The target is a helix-turn-helix transcriptional regulator from Morganellaceae.

Target sequence: MMNPSIANNSLSTSLFKTIEQVNYNDTRYILIDMKKITQLIGMTDKWVYSLIQKQAFPKPIKMGRSSRWRLSDIEQWIDGQASAD

Starting binder sequence: MEVIAYENEDQPPEIPGARVFYVLYREGNEYYGFIFEEKNGVLRLLGPAEIDKEEYERDKKDALEYIEKNYSPKETEELKRIFLEAILILQQ

Computed backbone of the complex, before any changes:
């Protein structure tokens, strides 16, 4: 029977080789919640939830029972709304 | 310091074919959630998010229930060690 510690050590070694180096201040890696979204766009959470129901808003990332969004996805969505016409 | 980690099978990965892990991390009175995606031994971070104590404790309860049903004690400890090490490396 394989020793679970040996198998898990192999996974740990893989994680050590290639942990992606990121700047935590890069908006691609910043997660925000609904409270922050409403602050950024100036609309209510009820309004945002209606867009989510219509699939007209960036898909959330589930974090436990809560939803989070990449700040960069929200910024791109905002830019799309600000387009002329 | 506390680390609780499990594979989140309900979250579709952004990287096709990746495994998604949710990792709860507590340092003193600071509470964090990390999302990691793993594929072919490559770990990519999607977070962290600072969370409050209430959210941490709620998510911890859910995580521990999942872990008890799905992991041996040795698997649980090994995931804790893996992701604690990952978090410590990323803090450098």
């Amino acid at each position: 029977m394989m020793n679970p510690s040996i198998a898990n050590n192999s996974l740990s070694t893989s994680l050590f080789k290639t942990i992606e180096q990121v700047n935590y201040n890069d908006t691609r890696y910043i997660l925000i919640d609904m409270k922050k979204i409403t602050q950024l766009i100036g609309m209510t959470d009820k309004w945002v939830y209606s867009l989510i129901q219509k699939q007209a808003f960036p898909k959330p990332i589930k974090m436990g029972r809560s939803s989070r969004w990449r700040l960069s996805d929200i910024e791109q969505w905002i830019d799309g709304q600000a387009s002329a016409d | 310091m506390e680390v609780i980690a499990y594979e989140n099978e309900d979250q579709p990965p952004e990287i096709p074919g990746a495994r998604v892990f949710y990792v709860l991390y507590r340092e003193g009175n600071e509470y964090y959630g990390f999302i990691f995606e793993e594929k072919n031994g490559v770990l990519r971070l999607l977070g962290p998010a600072e969370i409050d104590k209430e959210e941490y404790e709620r998510d911890k309860k859910d995580a521990l229930e999942y872990i008890e049903k799905n992991y041996s004690p040795k698997e649980t400890e090994e995931l804790k060690r893996i992701f604690l090490e990952a978090i410590l490396i990323l803090q450098q």

All structures and effects on binding described here are computed predictions, not laboratory measurements.

What happens when the binder's leucine 43 is mutated to isoleucine?

Prediction: Binding is essentially unchanged, and the starting design remains the running best. Leu43, in the fourth strand, rests against target Ile19 and forms backbone hydrogen bonds with target Thr18 and Glu20. Isoleucine leans toward target Leu15 instead and keeps only the Thr18 bond.

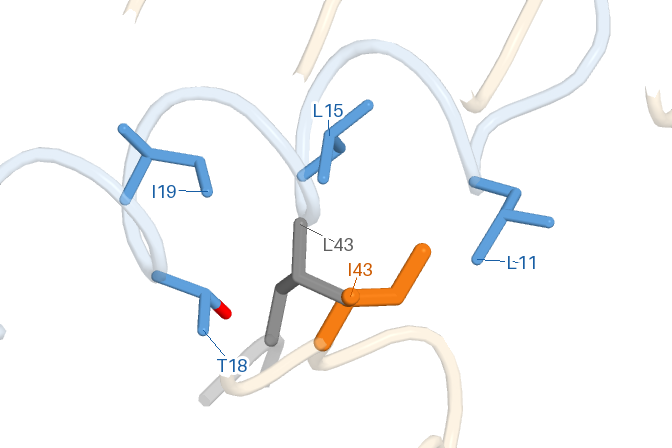
Leucine 43 to isoleucine, with the old side chain gray, the new one orange, and target Leu11, Leu15, Thr18 and Ile19 blue. Each close-up shows one of several predicted models, with close polar atoms joined by dashes; some don't hold up in repeat predictions, and the text doesn't count them.

What if leucine 43 to isoleucine is combined with asparagine 8 to tyrosine and valine 42 to isoleucine?

Prediction: This candidate ranks better and becomes the running best. In a binder loop, Asn8 only grazes target Lys62, whereas Tyr8 lies along target Lys62, Met63 and Gly64 and hydrogen-bonds to the Gly64 backbone. Ile43 meets target Phe16 and Ile19 with its backbone pairing intact, while Ile42 makes only glancing contacts. The broad tyrosine ring is a plausible source of the gain, though it is not tested alone.

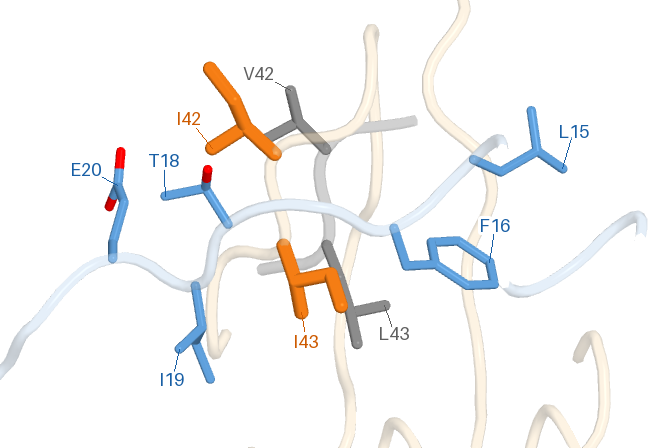
Leucine 43 to isoleucine and valine 42 to isoleucine, beside target Leu15, Phe16, Thr18, Ile19 and Glu20.

How does the binder respond to glutamate 7 to proline together with proline 48 to valine?

Prediction: Binding is greatly improved, and both mutations join the running best. Position 7 has no lasting contact with the target before or after. In the fourth strand, Val48 keeps proline's backbone hydrogen bond to target Leu31, adds one to target Tyr29 and touches target Tyr24. Valine supplies the backbone NH that proline lacks, which probably helps the strand pair, although Pro7 may also contribute.

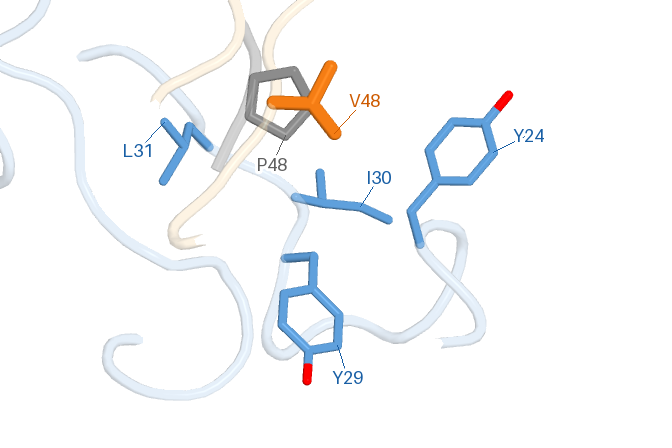
Proline 48 to valine, with target Tyr24, Tyr29, Ile30 and Leu31.

What comes of glycine 47 to leucine plus alanine 86 to valine?

Prediction: The pair strongly destabilizes the complex and is discarded. Gly47 sits in the fourth strand close to target Tyr29 and Leu31, and Ala86, in the second helix, contacts target Ile19. With both enlarged, the binder cannot be placed reliably on the target. Crowding at either site is a reasonable guess.

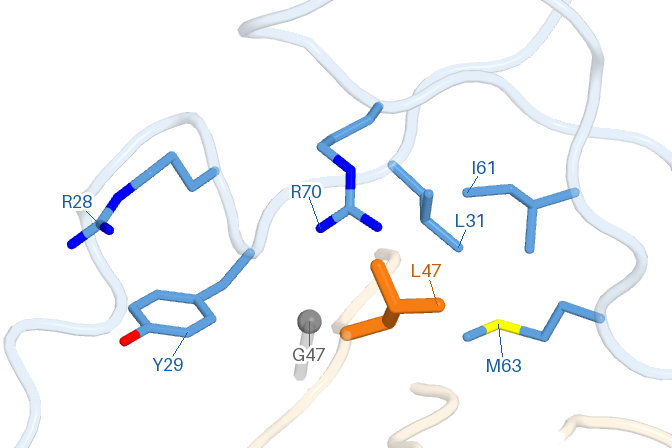
Glycine 47 to leucine, among target Tyr29, Leu31, Ile61 and Met63.

What about glutamine 11 to isoleucine with phenylalanine 36 to valine?

Prediction: Binding is reduced, so the running best stands. The binder's loop residue Gln11 touches target Ile61 and hydrogen-bonds to the backbone of target Lys62. Isoleucine keeps the touch, but its side chain cannot form that bond. Val36 loses phenylalanine's faint contact with target Ile19, the binder repositions, and its Tyr8 leaves target Met63.

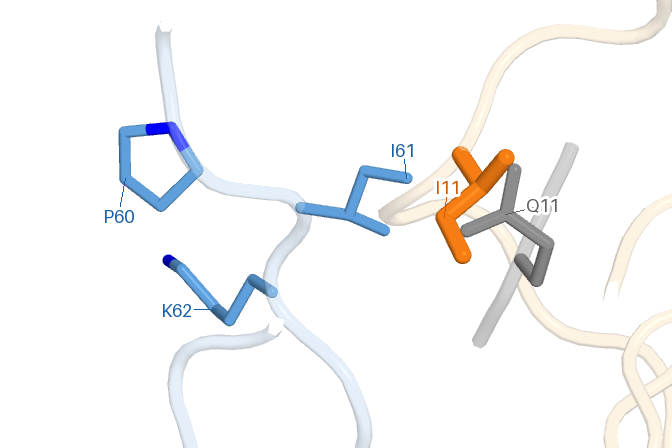
Glutamine 11 to isoleucine, next to target Pro60, Ile61 and Lys62.

How do phenylalanine 36 to tryptophan and leucine 90 to isoleucine fare?

Prediction: The candidate ranks about the same and is not adopted. Trp36, in the third strand, finds no persistent partner despite its size. In the second helix, Ile90 keeps leucine's contact with target Tyr24 and trades target Ile19 for Val22, apparently an even exchange of nonpolar neighbors.

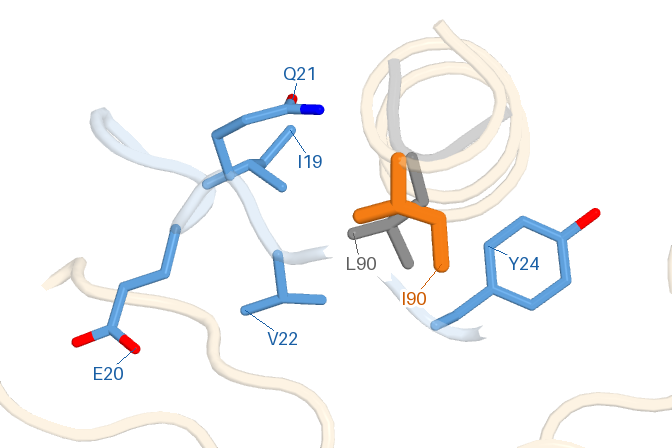
Leucine 90 to isoleucine, with target Ile19, Val22 and Tyr24.

What is the effect of aspartate 10 to serine alongside leucine 45 to tryptophan?

Prediction: Binding is sharply reduced, and neither mutation is kept. Loop position 10 is marginal to the interface in both forms. In the fourth strand, Trp45 meets the same target residues as leucine: Val22, Tyr24 and Tyr29. Yet the binder moves, and its Tyr8 comes away from target Met63 and Gly64. The bulky ring may force that movement, but the serine cannot be ruled out.

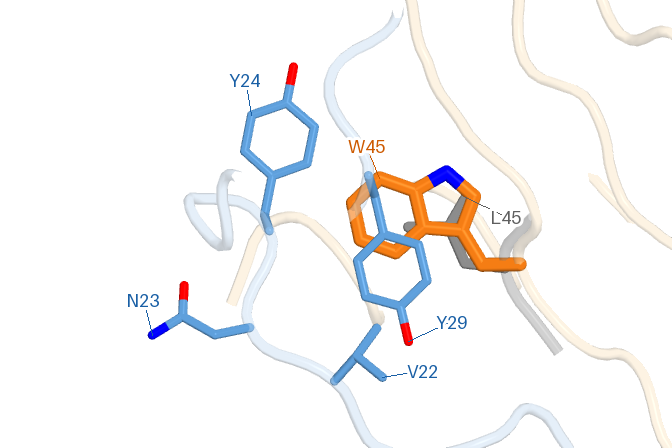
Leucine 45 to tryptophan, against target Val22, Tyr24 and Tyr29.

What happens when aspartate 59 to tyrosine accompanies leucine 90 to isoleucine?

Prediction: This candidate ranks worse and is set aside. Asp59, in the first helix, skims target Met63, Gly64 and Arg65. Tyrosine gains a hydrogen bond to target Ser66, but the binder's Tyr8 loses its hold on target Met63 and Gly64. Ile90 makes the same exchange as in the earlier neutral candidate, so suspicion falls on position 59.

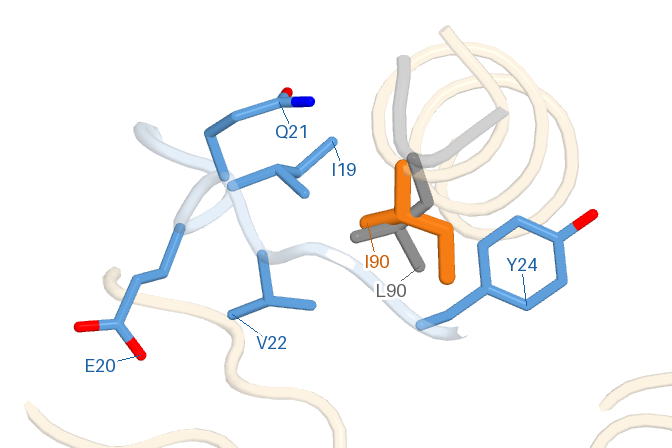
Leucine 90 to isoleucine, near target Ile19, Glu20, Val22 and Tyr24.

And aspartate 59 to leucine with leucine 90 to methionine?

Prediction: The complex is greatly destabilized, leaving the running best in place. Leu59 merely brushes target Met63 and Gly64, while Met90 keeps target Tyr24 but gives up Ile19. The binder's Tyr8 again parts from target Met63 and Gly64. Both replacements for Asp59 are larger and remove a negative charge near target Arg65, which may matter, though neither is tested alone.

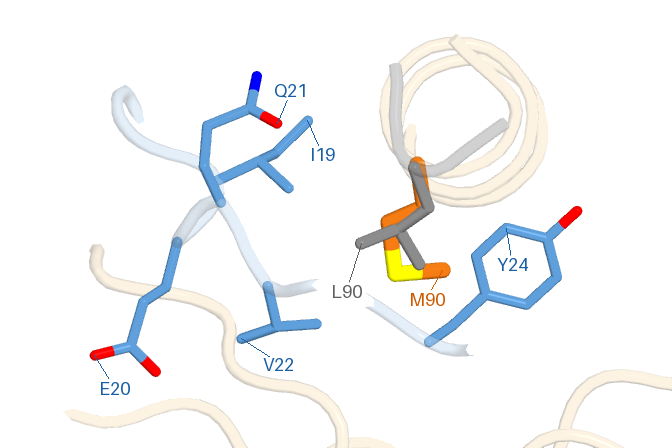
Leucine 90 to methionine, with target Ile19, Val22 and Tyr24.

What does aspartate 10 to glutamate do by itself?

Prediction: Binding is about the same, and Asp10 stays. The longer acid still only skirts target Lys62. The binder's Tyr8 loses its hydrogen bond to the backbone of target Met63 but keeps its packing, suggesting that this bond alone is dispensable.

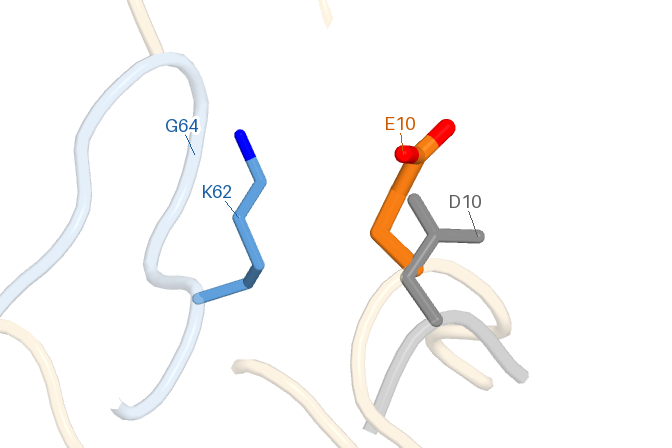
Aspartate 10 to glutamate, near target Lys62 and Gly64.

How does a candidate with isoleucine 43 to alanine and glutamate 55 to aspartate compare?

Prediction: It ranks level with the running best and is not carried forward. Ala43 loses target Ile19 but retains the backbone bonds to target Thr18 and Glu20. In the first helix, Asp55 drops glutamate's hydrogen bond to target Ser66 and preserves the salt bridge with target Arg68. The backbone pairing and the charge seem to matter more than side-chain length.

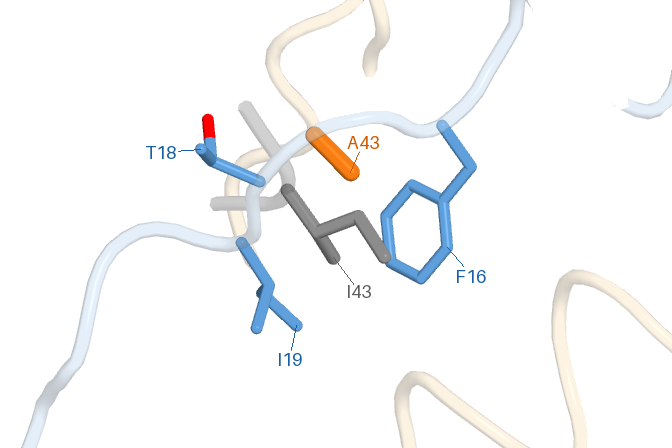
Isoleucine 43 to alanine, beside target Phe16, Thr18 and Ile19.

What follows from tyrosine 22 to arginine and glutamate 75 to alanine?

Prediction: Binding is reduced, and both mutations are dropped. Tyr22, in the binder's second strand, covers target Met63 and Gly64. Arginine reaches only Met63, and the binder's Tyr8 loses both residues. A flat ring may suit this patch better than a flexible cation. Position 75, in the second helix, has only slight contacts either way but could share responsibility.

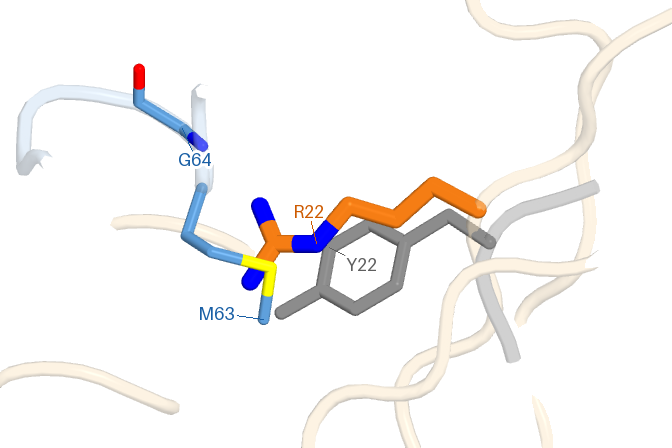
Tyrosine 22 to arginine, with target Met63 and Gly64.

Where do glutamate 38 to arginine and glutamate 78 to threonine leave the design?

Prediction: It ranks worse, so the running best holds. Glu38, in the third strand, lies against target Phe16, while arginine finds no regular partner. Position 78 is away from the interface in both forms. The binder settles differently, and its Gly41 loses backbone bonds to target Lys17 and Thr18. Repulsion between Arg38 and target Lys17 is one possible cause.

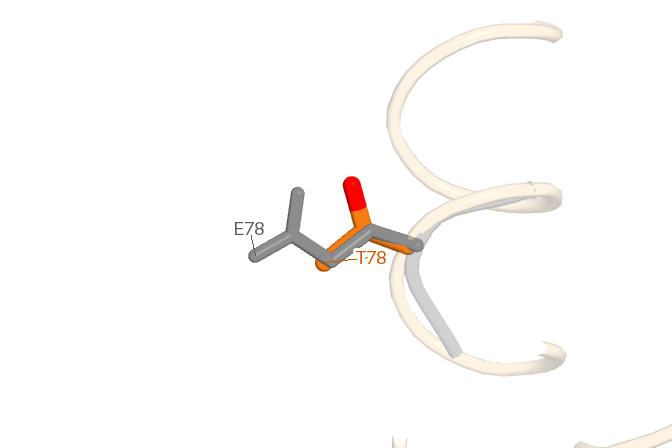
Glutamate 78 to threonine, with the old binder laid onto the new pose and no target residue close enough to draw.

What if the mutations are glutamate 38 to tryptophan and glutamate 55 to tryptophan?

Prediction: They destabilize the complex and are not retained. Trp38 contacts target Leu11 in place of Phe16, and the binder's Gly41 loses its bond to target Thr18. Trp55 rests on target Ser66 but forfeits the hydrogen bond there and the salt bridge to target Arg68. The added nonpolar surface apparently fails to repay the loss of the acids.

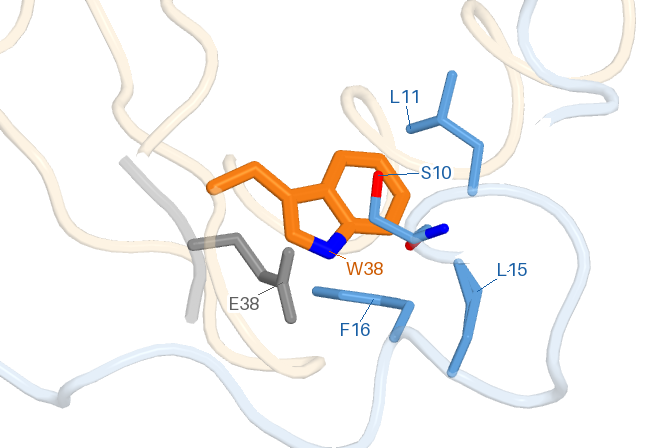
Glutamate 38 to tryptophan, with target Ser10, Leu11, Leu15 and Phe16.

What is the result of glutamate 50 to glutamine?

Prediction: Binding is effectively unchanged, and the running best keeps Glu50. Both side chains at this fourth-strand position make only marginal contact with target Arg68, so the charge seems to contribute little.

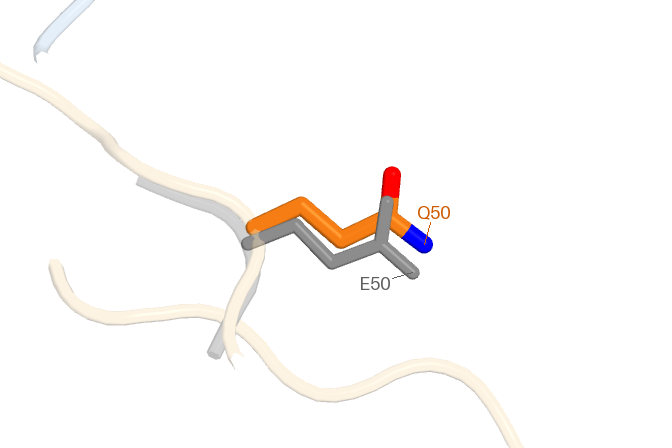
Glutamate 50 to glutamine, with no target residue near enough to show.

How does glutamate 75 to arginine perform alone?

Prediction: This candidate ranks worse and is left behind. Glu75 has just a fleeting contact with target Leu11, and arginine has no consistent one. Even so, the binder shifts, separating its Glu38 from target Phe16 and its Gly41 from target Lys17 and Thr18. The local contacts do not explain why.

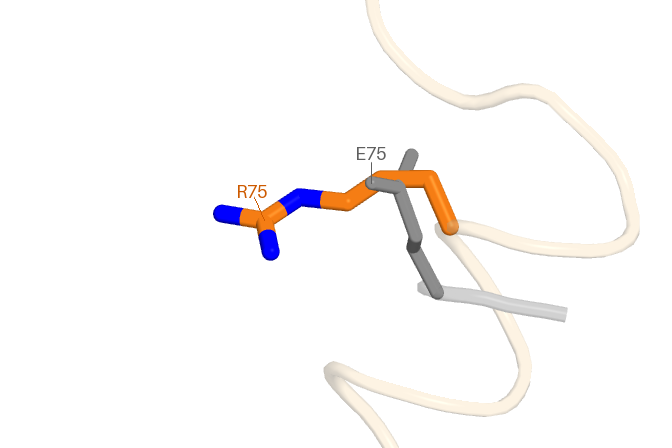
Glutamate 75 to arginine, with the old binder overlaid on the new pose and no target residue in drawing range.

What about glutamate 38 to lysine alone?

Prediction: Binding is reduced, and Glu38 stays. Lysine loses the contact with target Phe16. The binder moves, bringing its Tyr25 and Tyr32 onto target Ile19 but breaking its Gly41 bonds to target Lys17 and Thr18. Arginine, tryptophan and lysine all remove the acid and all disturb Gly41's pairing, suggesting that a negative charge suits this spot near target Lys17.

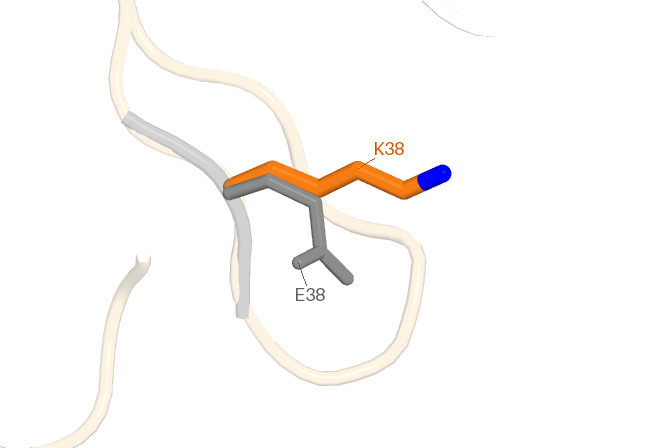
Glutamate 38 to lysine, with the old binder superimposed on the new pose and no target residue close enough to appear.

What does glycine 41 to tyrosine change?

Prediction: The ranking is much the same, so the mutation is not kept. In this binder loop, tyrosine adds contacts with target Ser14, Leu15 and Lys17 and keeps the backbone bond to target Thr18, but loses glycine's bond to Lys17. The gains and the loss may cancel.

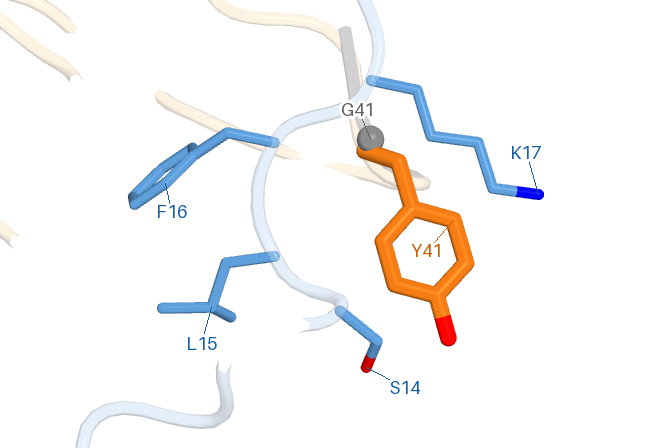
Glycine 41 to tyrosine, with target Ser14, Leu15, Phe16 and Lys17.

What happens with phenylalanine 34 to tryptophan?

Prediction: The mutation stabilizes the complex, and this candidate becomes the running best. Phe34, in the third strand, has no sustained target contact, but the larger tryptophan reaches target Tyr24, a likely source of the gain. The binder's Glu38 also forms a salt bridge with target Lys17, while its Glu38 and Ile43 leave target Phe16. A salt bridge from binder Arg44 to target Glu20 returns too, but it also does so in neutral and worse candidates.

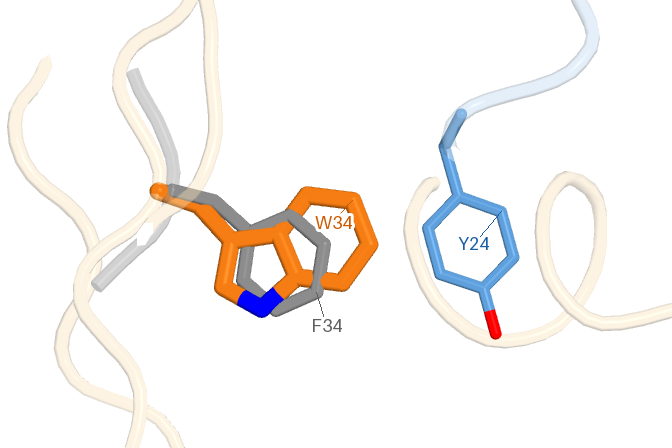
Phenylalanine 34 to tryptophan, beside target Tyr24.

That candidate is the best overall, ranking far better than the start with a confidently predicted interface. It carries glutamate 7 to proline, asparagine 8 to tyrosine, phenylalanine 34 to tryptophan, valine 42 to isoleucine, leucine 43 to isoleucine and proline 48 to valine.

Final binder sequence: MEVIAYPYEDQPPEIPGARVFYVLYREGNEYYGWIFEEKNGIIRLLGVAEIDKEEYERDKKDALEYIEKNYSPKETEELKRIFLEAILILQQ

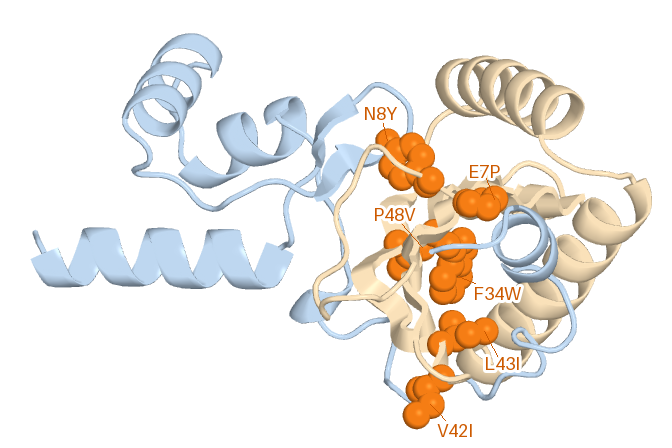
The whole final complex, with the target pale blue, the binder pale orange and side chains that differ from the start as orange spheres.

For this target, the predictions favor a binder strand that pairs through its backbone: position 43 with target Thr18 and Glu20, and position 48 with target Tyr29 and Leu31. Position 43 accepts leucine, isoleucine or alanine, while the favored designs have valine rather than proline at 48.

Around that strand, they favor aromatic and nonpolar contacts. Binder Tyr8 and Tyr22 cover target Met63 and Gly64, Trp34 and Leu45 meet target Tyr24, and Ala86, Ile89 and Leu90 gather around target Ile19. Polar partners complete the modelled interface: binder Gln11 for the backbone of target Lys62, and acids at binder positions 14, 38, 55 and 62 for target Arg70, Lys17, Arg68 and Arg65, respectively.

The clearest thing to avoid is positive charge at binder position 38 or 75. Evidence from paired mutations also argues against extra bulk at 45, 47 and 86, against replacing Gln11, Tyr22 or Asp59, and against anything that pulls the binder's Tyr8 off target Met63.